Interviewer: An arginine sits on a loop of this site, offering a positive charge and a long side chain to pack against. It belongs to our target, a cobalamin biosynthesis protein from an uncultured Pelagimonas species, or possibly one domain of it.

The target sequence is MERHPMKVVGVGYRSGAGMSALKDAVDTAGTGAEAIAVSDHKTDLAAVTDLATTLKIPLITVSQVDLEKQTTLTQSPRQQERFGVGSLAEAVALAAAGPNARLLGPRVISSCGMATAAFAEGHTP

The starting 84-residue minibinder is QSRKELKKALKKILRNNPGEIWNLVKAEMAKQKAAGAGKKAKKVKKLAAAMDDYMAAAGEENEKEEEELQDFIADLVIEVFFLN

Predicted structure:
Amino acid sequence: MERHPMKVVGVGYRSGAGMSALKDAVDTAGTGAEAIAVSDHKTDLAAVTDLATTLKIPLITVSQVDLEKQTTLTQSPRQQERFGVGSLAEAVALAAAGPNARLLGPRVISSCGMATAAFAEGHTP
Amino acid sequence: QSRKELKKALKKILRNNPGEIWNLVKAEMAKQKAAGAGKKAKKVKKLAAAMDDYMAAAGEENEKEEEELQDFIADLVIEVFFLN
Repeated sequence: MERHPMKVVGVGYRSGAGMSALKDAVDTAGTGAEAIAVSDHKTDLAAVTDLATTLKIPLITVSQVDLEKQTTLTQSPRQQERFGVGSLAEAVALAAAGPNARLLGPRVISSCGMATAAFAEGHTP
Repeated sequence: QSRKELKKALKKILRNNPGEIWNLVKAEMAKQKAAGAGKKAKKVKKLAAAMDDYMAAAGEENEKEEEELQDFIADLVIEVFFLN
């Protein structure tokens, strides 16, 4: 069975972010996500799980090793120094969308400043 | 003390709704651009740079570094908006 192209929204969020902040970021970043991706170092998954349930799409966790392989559109020297990636939301989206994935846009930040989102689309190898 | 209590309140806002602080900082940046150079303009530029870093790190945090930046930003907010 061949894999179909998959559109994935990658998210990041501060401790205490609610589903509304995540939804704001996701809705701003794009439409049509078939999965939500987060880094596997996130320990509080309540709000992002609620969003995944609301949208009726799976939640994917992405390892640090897979994150470090990604090239992002958004570049932050501070984030690069701390995490080895330019944007966590962009990196998790690319990793979860599969090999040869491309970003559909740069990450966006929710208006409250608690959440980020970025969309990526994968291609069947 | 009044400063201590204010700083604690500002750090709570930075943790839960930093967009409110960012909006105040952006408005003050616009005001200082019109007013020209000075001591306050330099502090506002420093505050804006710190807030930009903080907003860019949303959801991509190291908790220790986030707390340090919150502390730094709270002091600058007090100096810019409350100690003139």

How do they meet?

Designer: That residue is the target's Arg14, and the binder's Tyr54, Ala58 and Glu66 gather around it. The start of binder helix 2 rests on the target loop from Cys112 to Met114, while helix 3 reaches the target's Lys42, Ser87 and Arg107. These structures are models, so every effect on binding is a prediction rather than a measurement.

Interviewer: What does Glu65→Gly do in the binder's helix 4?

Designer: Predicted binding is unchanged. Glu65 forms a salt bridge with the target's Arg82, and glycine makes no lasting contact, so that bridge seems dispensable. The starting sequence remains the working design.

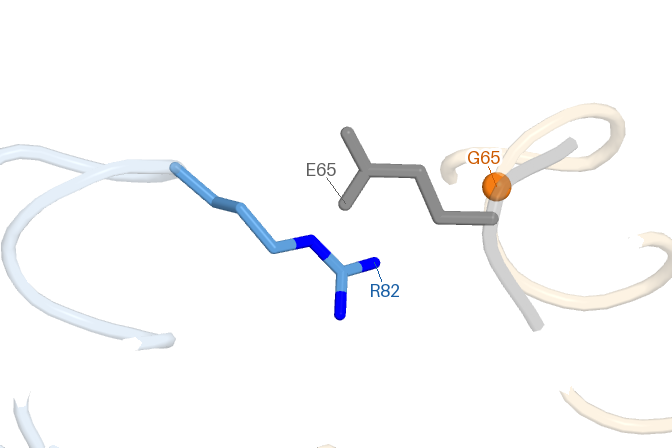
Glu65→Gly near Arg82, with the old side chain gray, the new one orange and target residues blue. These views use one predicted model apiece and draw its polar contacts as dashes; a bond that most other predictions lack is treated as absent in the text.

Interviewer: And Ala56→Val, in helix 3?

Designer: It is predicted to be neutral. Alanine's backbone hydrogen-bonds to the target's Gln79 and Arg107. Valine keeps the Gln79 bond and packs against Arg107 instead, apparently an even trade.

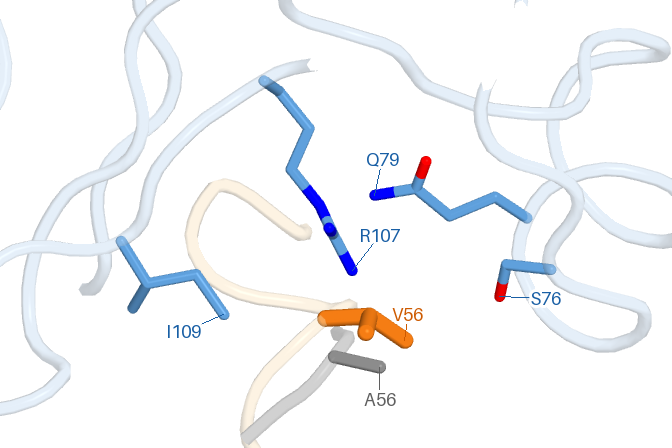
Ala56→Val with target Gln79 and Arg107.

Interviewer: What about Glu66→Ala, in helix 4?

Designer: Predicted binding stays level. The salt bridge to the target's Arg14 disappears, while binder Ala58 picks up packing against target Tyr13. The bridge may contribute little, or the new contact may offset its loss.

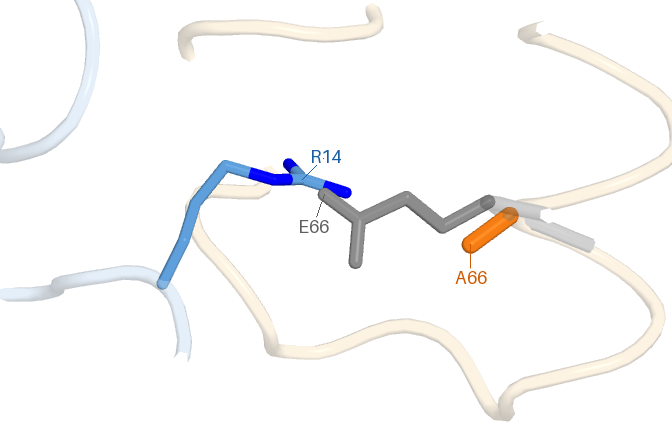
Glu66→Ala beside target Arg14.

Interviewer: How does Ala58→Lys fare in helix 3?

Designer: Predicted binding is sharply reduced. Alanine lies against the target's Arg14, whereas the lysine variant finds no convincing placement. A long, positive side chain beside an arginine is plausibly a poor match.

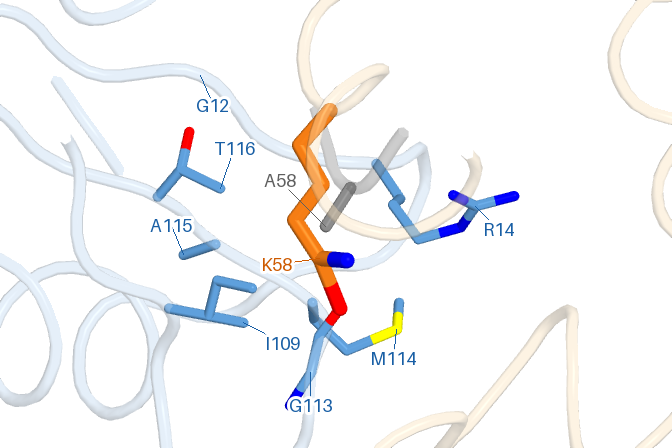
Ala58→Lys with target Arg14, Ile109 and Met114.

Interviewer: What happens with Glu61→Ala, in the loop after helix 3?

Designer: The mutation is predicted to be neutral. Glutamate only grazes the target's Ser15, Lys42 and Phe83, and alanine holds no stable contact, so there seems little to lose.

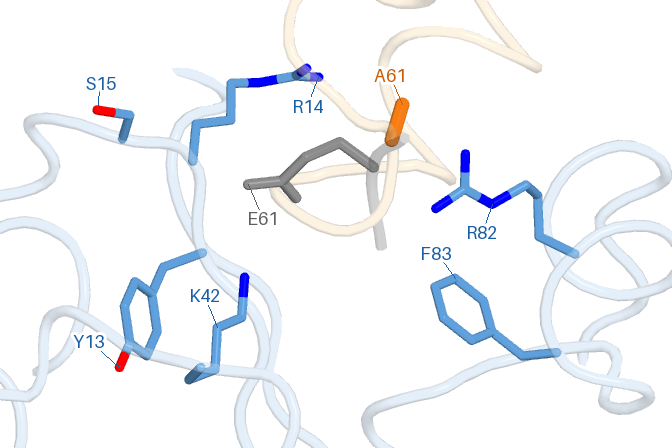
Glu61→Ala near target Ser15, Lys42 and Phe83.

Interviewer: And Pro18→Leu, in helix 2?

Designer: That is predicted to be strongly deleterious. Proline nestles against the target's Cys112, Gly113 and Met114, and with leucine the complex cannot be modelled reliably. The compact ring may both fit this loop and shape the start of the binder's helix.

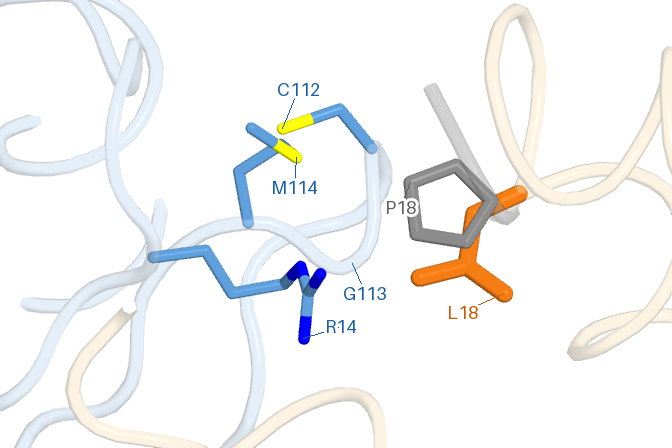
Pro18→Leu beside target Cys112, Gly113 and Met114.

Interviewer: What does Ala56→Thr do?

Designer: It leaves predicted binding unchanged. Threonine retains the backbone hydrogen bond to the target's Arg107 and loses the one to Gln79. Along with valine, this suggests tolerance for small branched side chains.

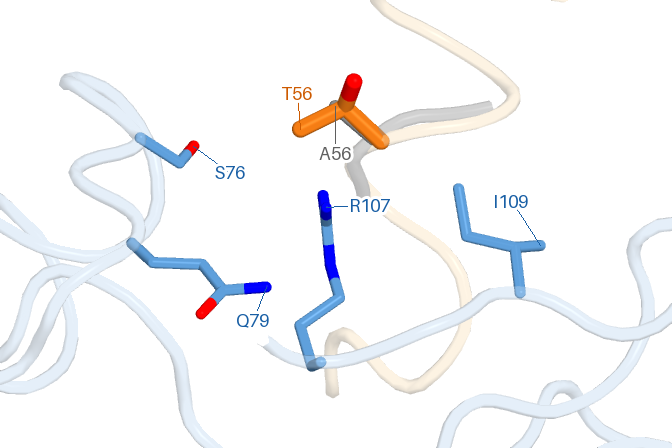
Ala56→Thr with target Gln79 and Arg107.

Interviewer: How about Pro18→Trp?

Designer: Predicted binding is greatly reduced. Proline's packing on the target loop gives way to an uncertain arrangement, as with leucine. Both replacements are larger and lack proline's backbone constraint, so either difference could matter.

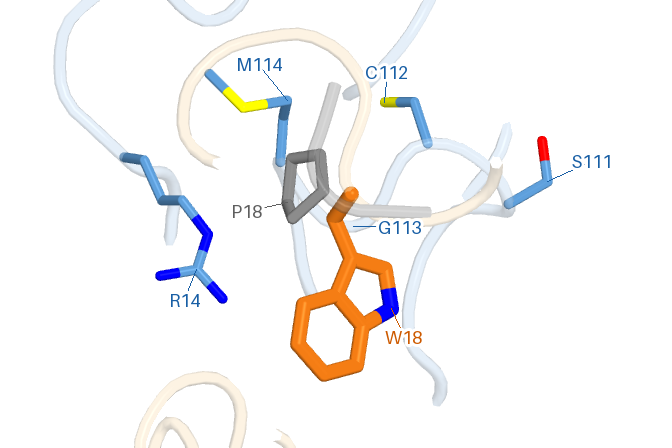
Pro18→Trp laid onto the earlier pose, near target Cys112, Gly113 and Met114.

Interviewer: What comes of Glu60→Pro, in helix 3?

Designer: It is predicted to be neutral. Glutamate hydrogen-bonds to the target's Ser87 and the backbone of Leu88, packs against both, and forms a salt bridge with Arg107. Proline simply rests on target Arg82. New contacts may compensate: binder Asp53 bonds to target Ser76, and both Asp53 and Leu69 pack against target Arg78.

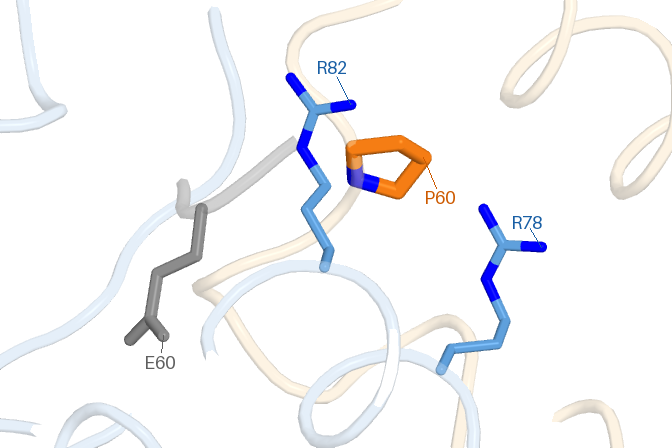
Glu60→Pro near target Arg78 and Arg82, with the old binder laid onto the new pose.

Interviewer: And Tyr54→Met, in the same helix?

Designer: Predicted binding is reduced. Tyrosine packs against the target's Arg14 and hydrogen-bonds to it through the backbone, while the methionine variant has no dependable placement. A flat ring probably supports the arginine better than a flexible chain.

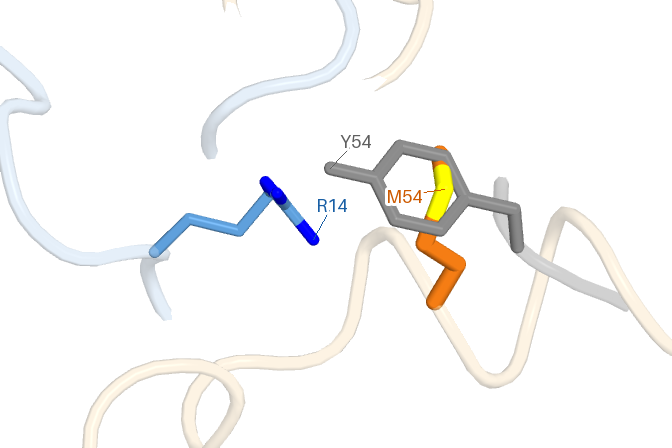
Tyr54→Met beside target Arg14.

Interviewer: What does the charge reversal Glu65→Arg do?

Designer: Predicted binding is essentially unchanged, although the binder shifts. The bridge to target Arg82 goes, and the new arginine finds no regular partner. Binder Ala56 and Glu61 gain packing on target Arg107 and His41 respectively, while Pro18 slips off target Cys112.

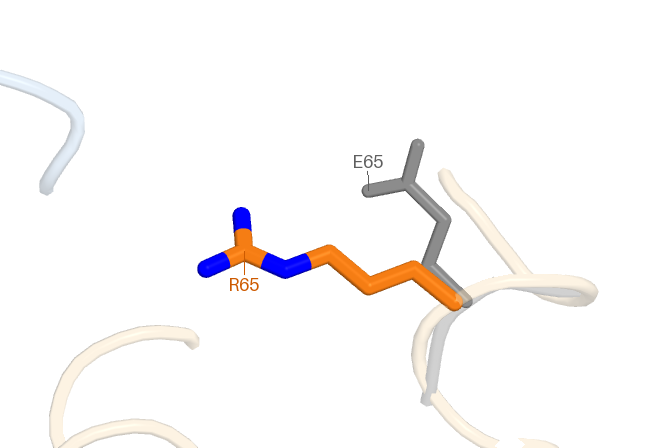
Glu65→Arg, with the old binder laid onto the new pose and no target residue close enough to draw.

Interviewer: What about Gly19→Phe, in helix 2?

Designer: It is predicted to be highly deleterious. Glycine makes a backbone-to-backbone hydrogen bond with the target's Cys112, and phenylalanine leaves the docking unresolved. Such a close approach probably allows no room for a ring. We still have the starting sequence as our working design.

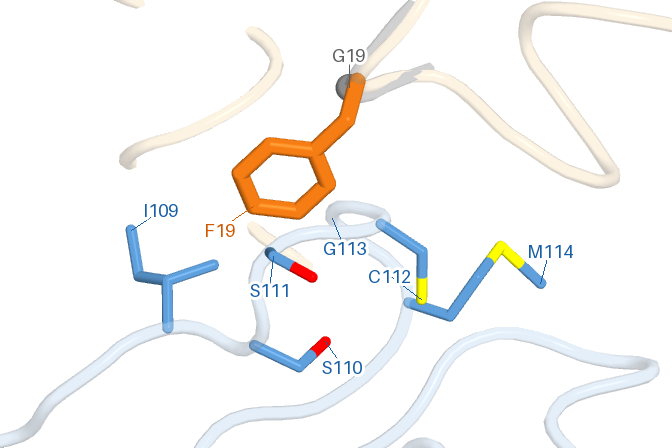
Gly19→Phe laid onto the earlier pose, near target Ser111, Cys112 and Gly113.

Interviewer: How does Gly59→Glu fare in helix 3?

Designer: Predicted binding is improved, and this variant becomes the working design. Glycine offers only a backbone hydrogen bond to the target's Lys42. Glutamate keeps it, bonds to the target's Ser87, Thr116 and the backbone of Leu88 and Ala89, and forms a salt bridge with Arg107. It also packs against Ser87, Leu88 and Thr116, while binder Glu61 gains a bond to target Thr43.

This pocket of hydrogen-bond donors beside a positive charge suits a carboxylate. Binder Glu60 reaches part of it in the starting design, but position 59 appears to engage it more fully.

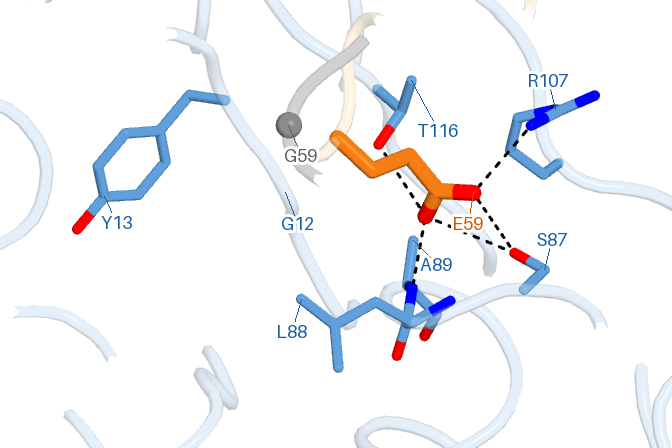
Gly59→Glu with target Ser87, Leu88, Ala89, Arg107 and Thr116.

Interviewer: From there, what does Glu59→Tyr do?

Designer: Predicted binding is steeply reduced. The glutamate's network vanishes, and tyrosine merely brushes the target's Arg14, Arg78 and Arg82. An uncharged ring presumably cannot fit and satisfy the pocket.

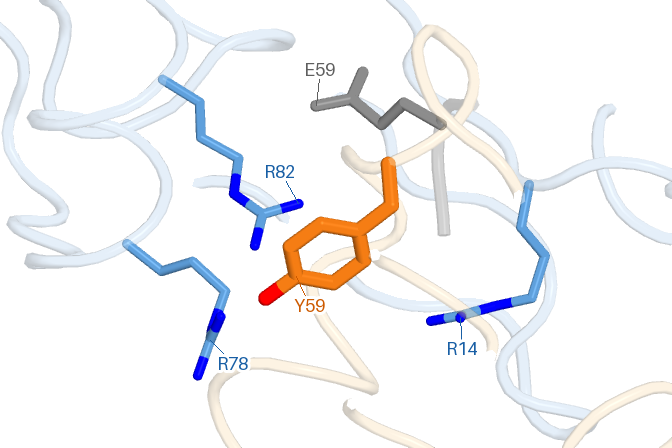
Glu59→Tyr near target Arg14, Arg78 and Arg82, with the old binder laid onto the new pose.

Interviewer: And Glu61→Leu?

Designer: That is predicted to be deleterious. Glu61 now packs on the target's Lys42 and hydrogen-bonds to Thr43, whereas leucine only skims Arg78 and Arg82. Binder Asn17 also loses its packing on target Cys112. A bulky nonpolar group seems ill suited to this polar spot.

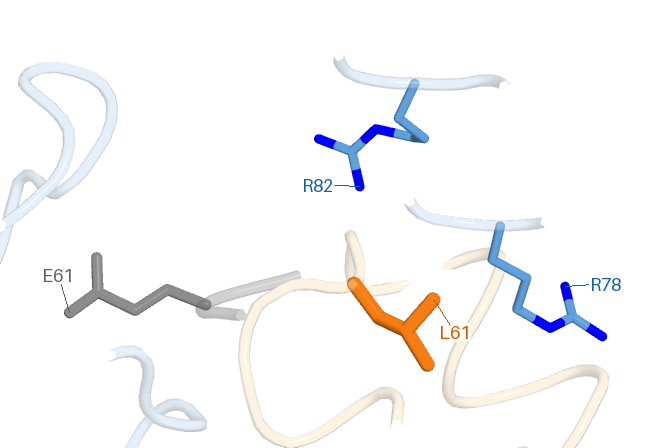
Glu61→Leu near target Arg78 and Arg82, with the old binder laid onto the new pose.

Interviewer: What happens with Glu59→Trp?

Designer: Predicted binding is severely reduced. In place of the network around the target's Ser87 and Arg107, there is no trustworthy bound arrangement. As with tyrosine, bulk and lost charge are likely causes, so Glu59 stays.

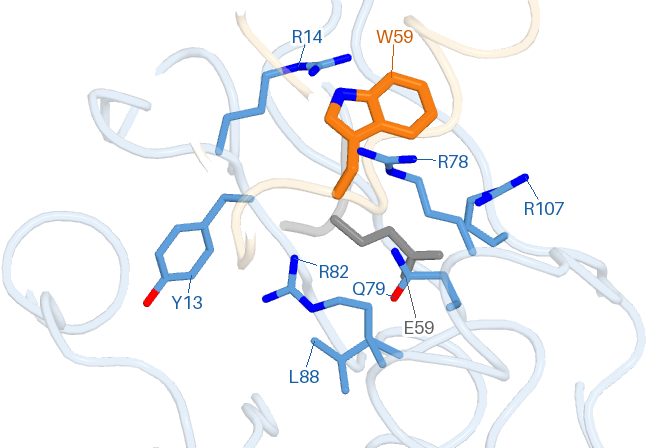
Glu59→Trp laid onto the earlier pose, near target Tyr13, Leu88 and Arg107.

Interviewer: How about Ala58→Ile?

Designer: It is predicted to be beneficial and joins the working design. Alanine by now touches the target only lightly. Isoleucine packs against the target's Arg14 and Met114 and makes a backbone-to-backbone bond with Arg14. It seems to fill space without bringing lysine's charge.

Elsewhere, the binder's Arg15 backbone bonds to target Arg14, its Trp22 packs on Ile109, and its Asp52 forms a salt bridge with Arg107. Binder Tyr54 loses its packing and backbone bond with Arg14, and Asn17 leaves target Cys112.

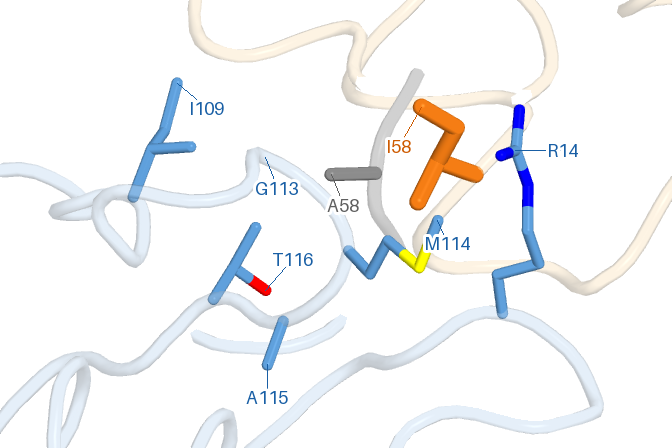
Ala58→Ile with target Arg14, Ile109 and Met114.

Interviewer: What does Glu61→Ser do?

Designer: Predicted binding is improved, and the working design takes the serine. Glutamate here packs against the target's Arg14, Ser15 and Lys42 and bonds to Thr43 and the Ser15 backbone. Serine instead bonds to Lys42 and the Tyr13 backbone.

The binder's Leu14 and Pro18 also gain contact with target Arg14, and its Asp52 adds a backbone bond to Arg107. A short polar side chain may let the binder settle closer.

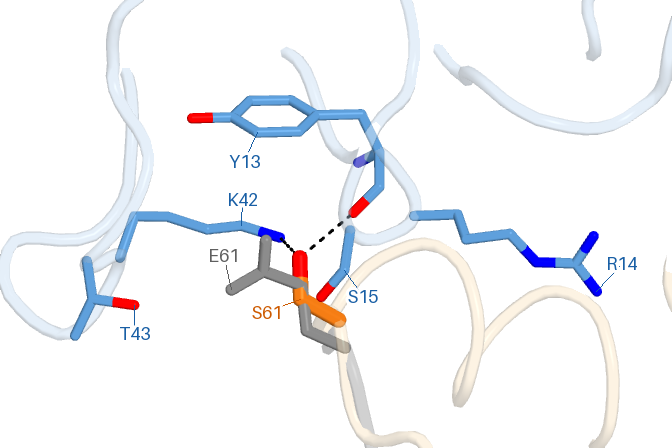
Glu61→Ser with target Tyr13, Ser15, Lys42 and Thr43.

Interviewer: And Glu60→Phe?

Designer: The mutation is predicted to be strongly deleterious, so it is not kept. Glu60 now hydrogen-bonds to the target's His41 and packs on Phe83 and Leu88. Phenylalanine loses the bond and extends the packing to Gln79 and Val85. Binder Asn17 and Tyr54 regain their earlier contacts, but Leu14, Arg15 and Pro18 lose their hold on target Arg14. Since proline is tolerated in the starting design, the ring's bulk may matter more than the missing charge.

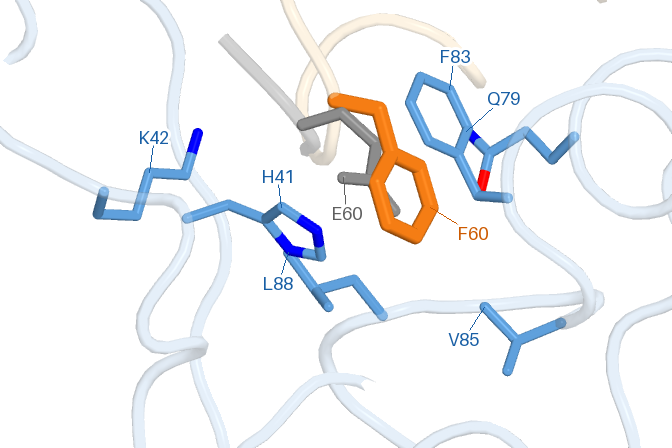
Glu60→Phe with target His41, Gln79, Phe83, Val85 and Leu88.

Interviewer: Which design is best overall?

Designer: The one carrying Ala58→Ile, Gly59→Glu and Glu61→Ser. Its predicted binding is greatly improved over the start, and its interface is modelled with confidence.

Its sequence is QSRKELKKALKKILRNNPGEIWNLVKAEMAKQKAAGAGKKAKKVKKLAAAMDDYMAAIEESNEKEEEELQDFIADLVIEVFFLN

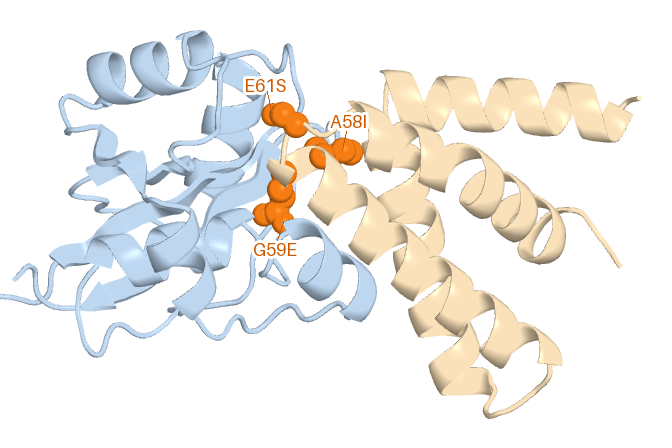
The final complex, with the target pale blue, the binder pale orange and side chains that differ from the start as orange spheres.

Interviewer: What does this target want from a binder?

Designer: The predictions favor glutamate at binder position 59, in the pocket formed by the target's Ser87, Leu88, Ala89, Arg107 and Thr116. They favor a branched hydrophobic residue at 58, against target Arg14 and Met114, and a small hydrogen-bonding one at 61. They also support keeping the binder's Pro18 and Gly19 against the Cys112 loop, and its Tyr54 beside Arg14.

Binder positions 56, 65 and 66 look forgiving, though they are varied only in the starting design. The predictions argue against larger residues at 18 and 19, methionine at 54, lysine at 58, aromatic rings at 59 or 60, and leucine at 61.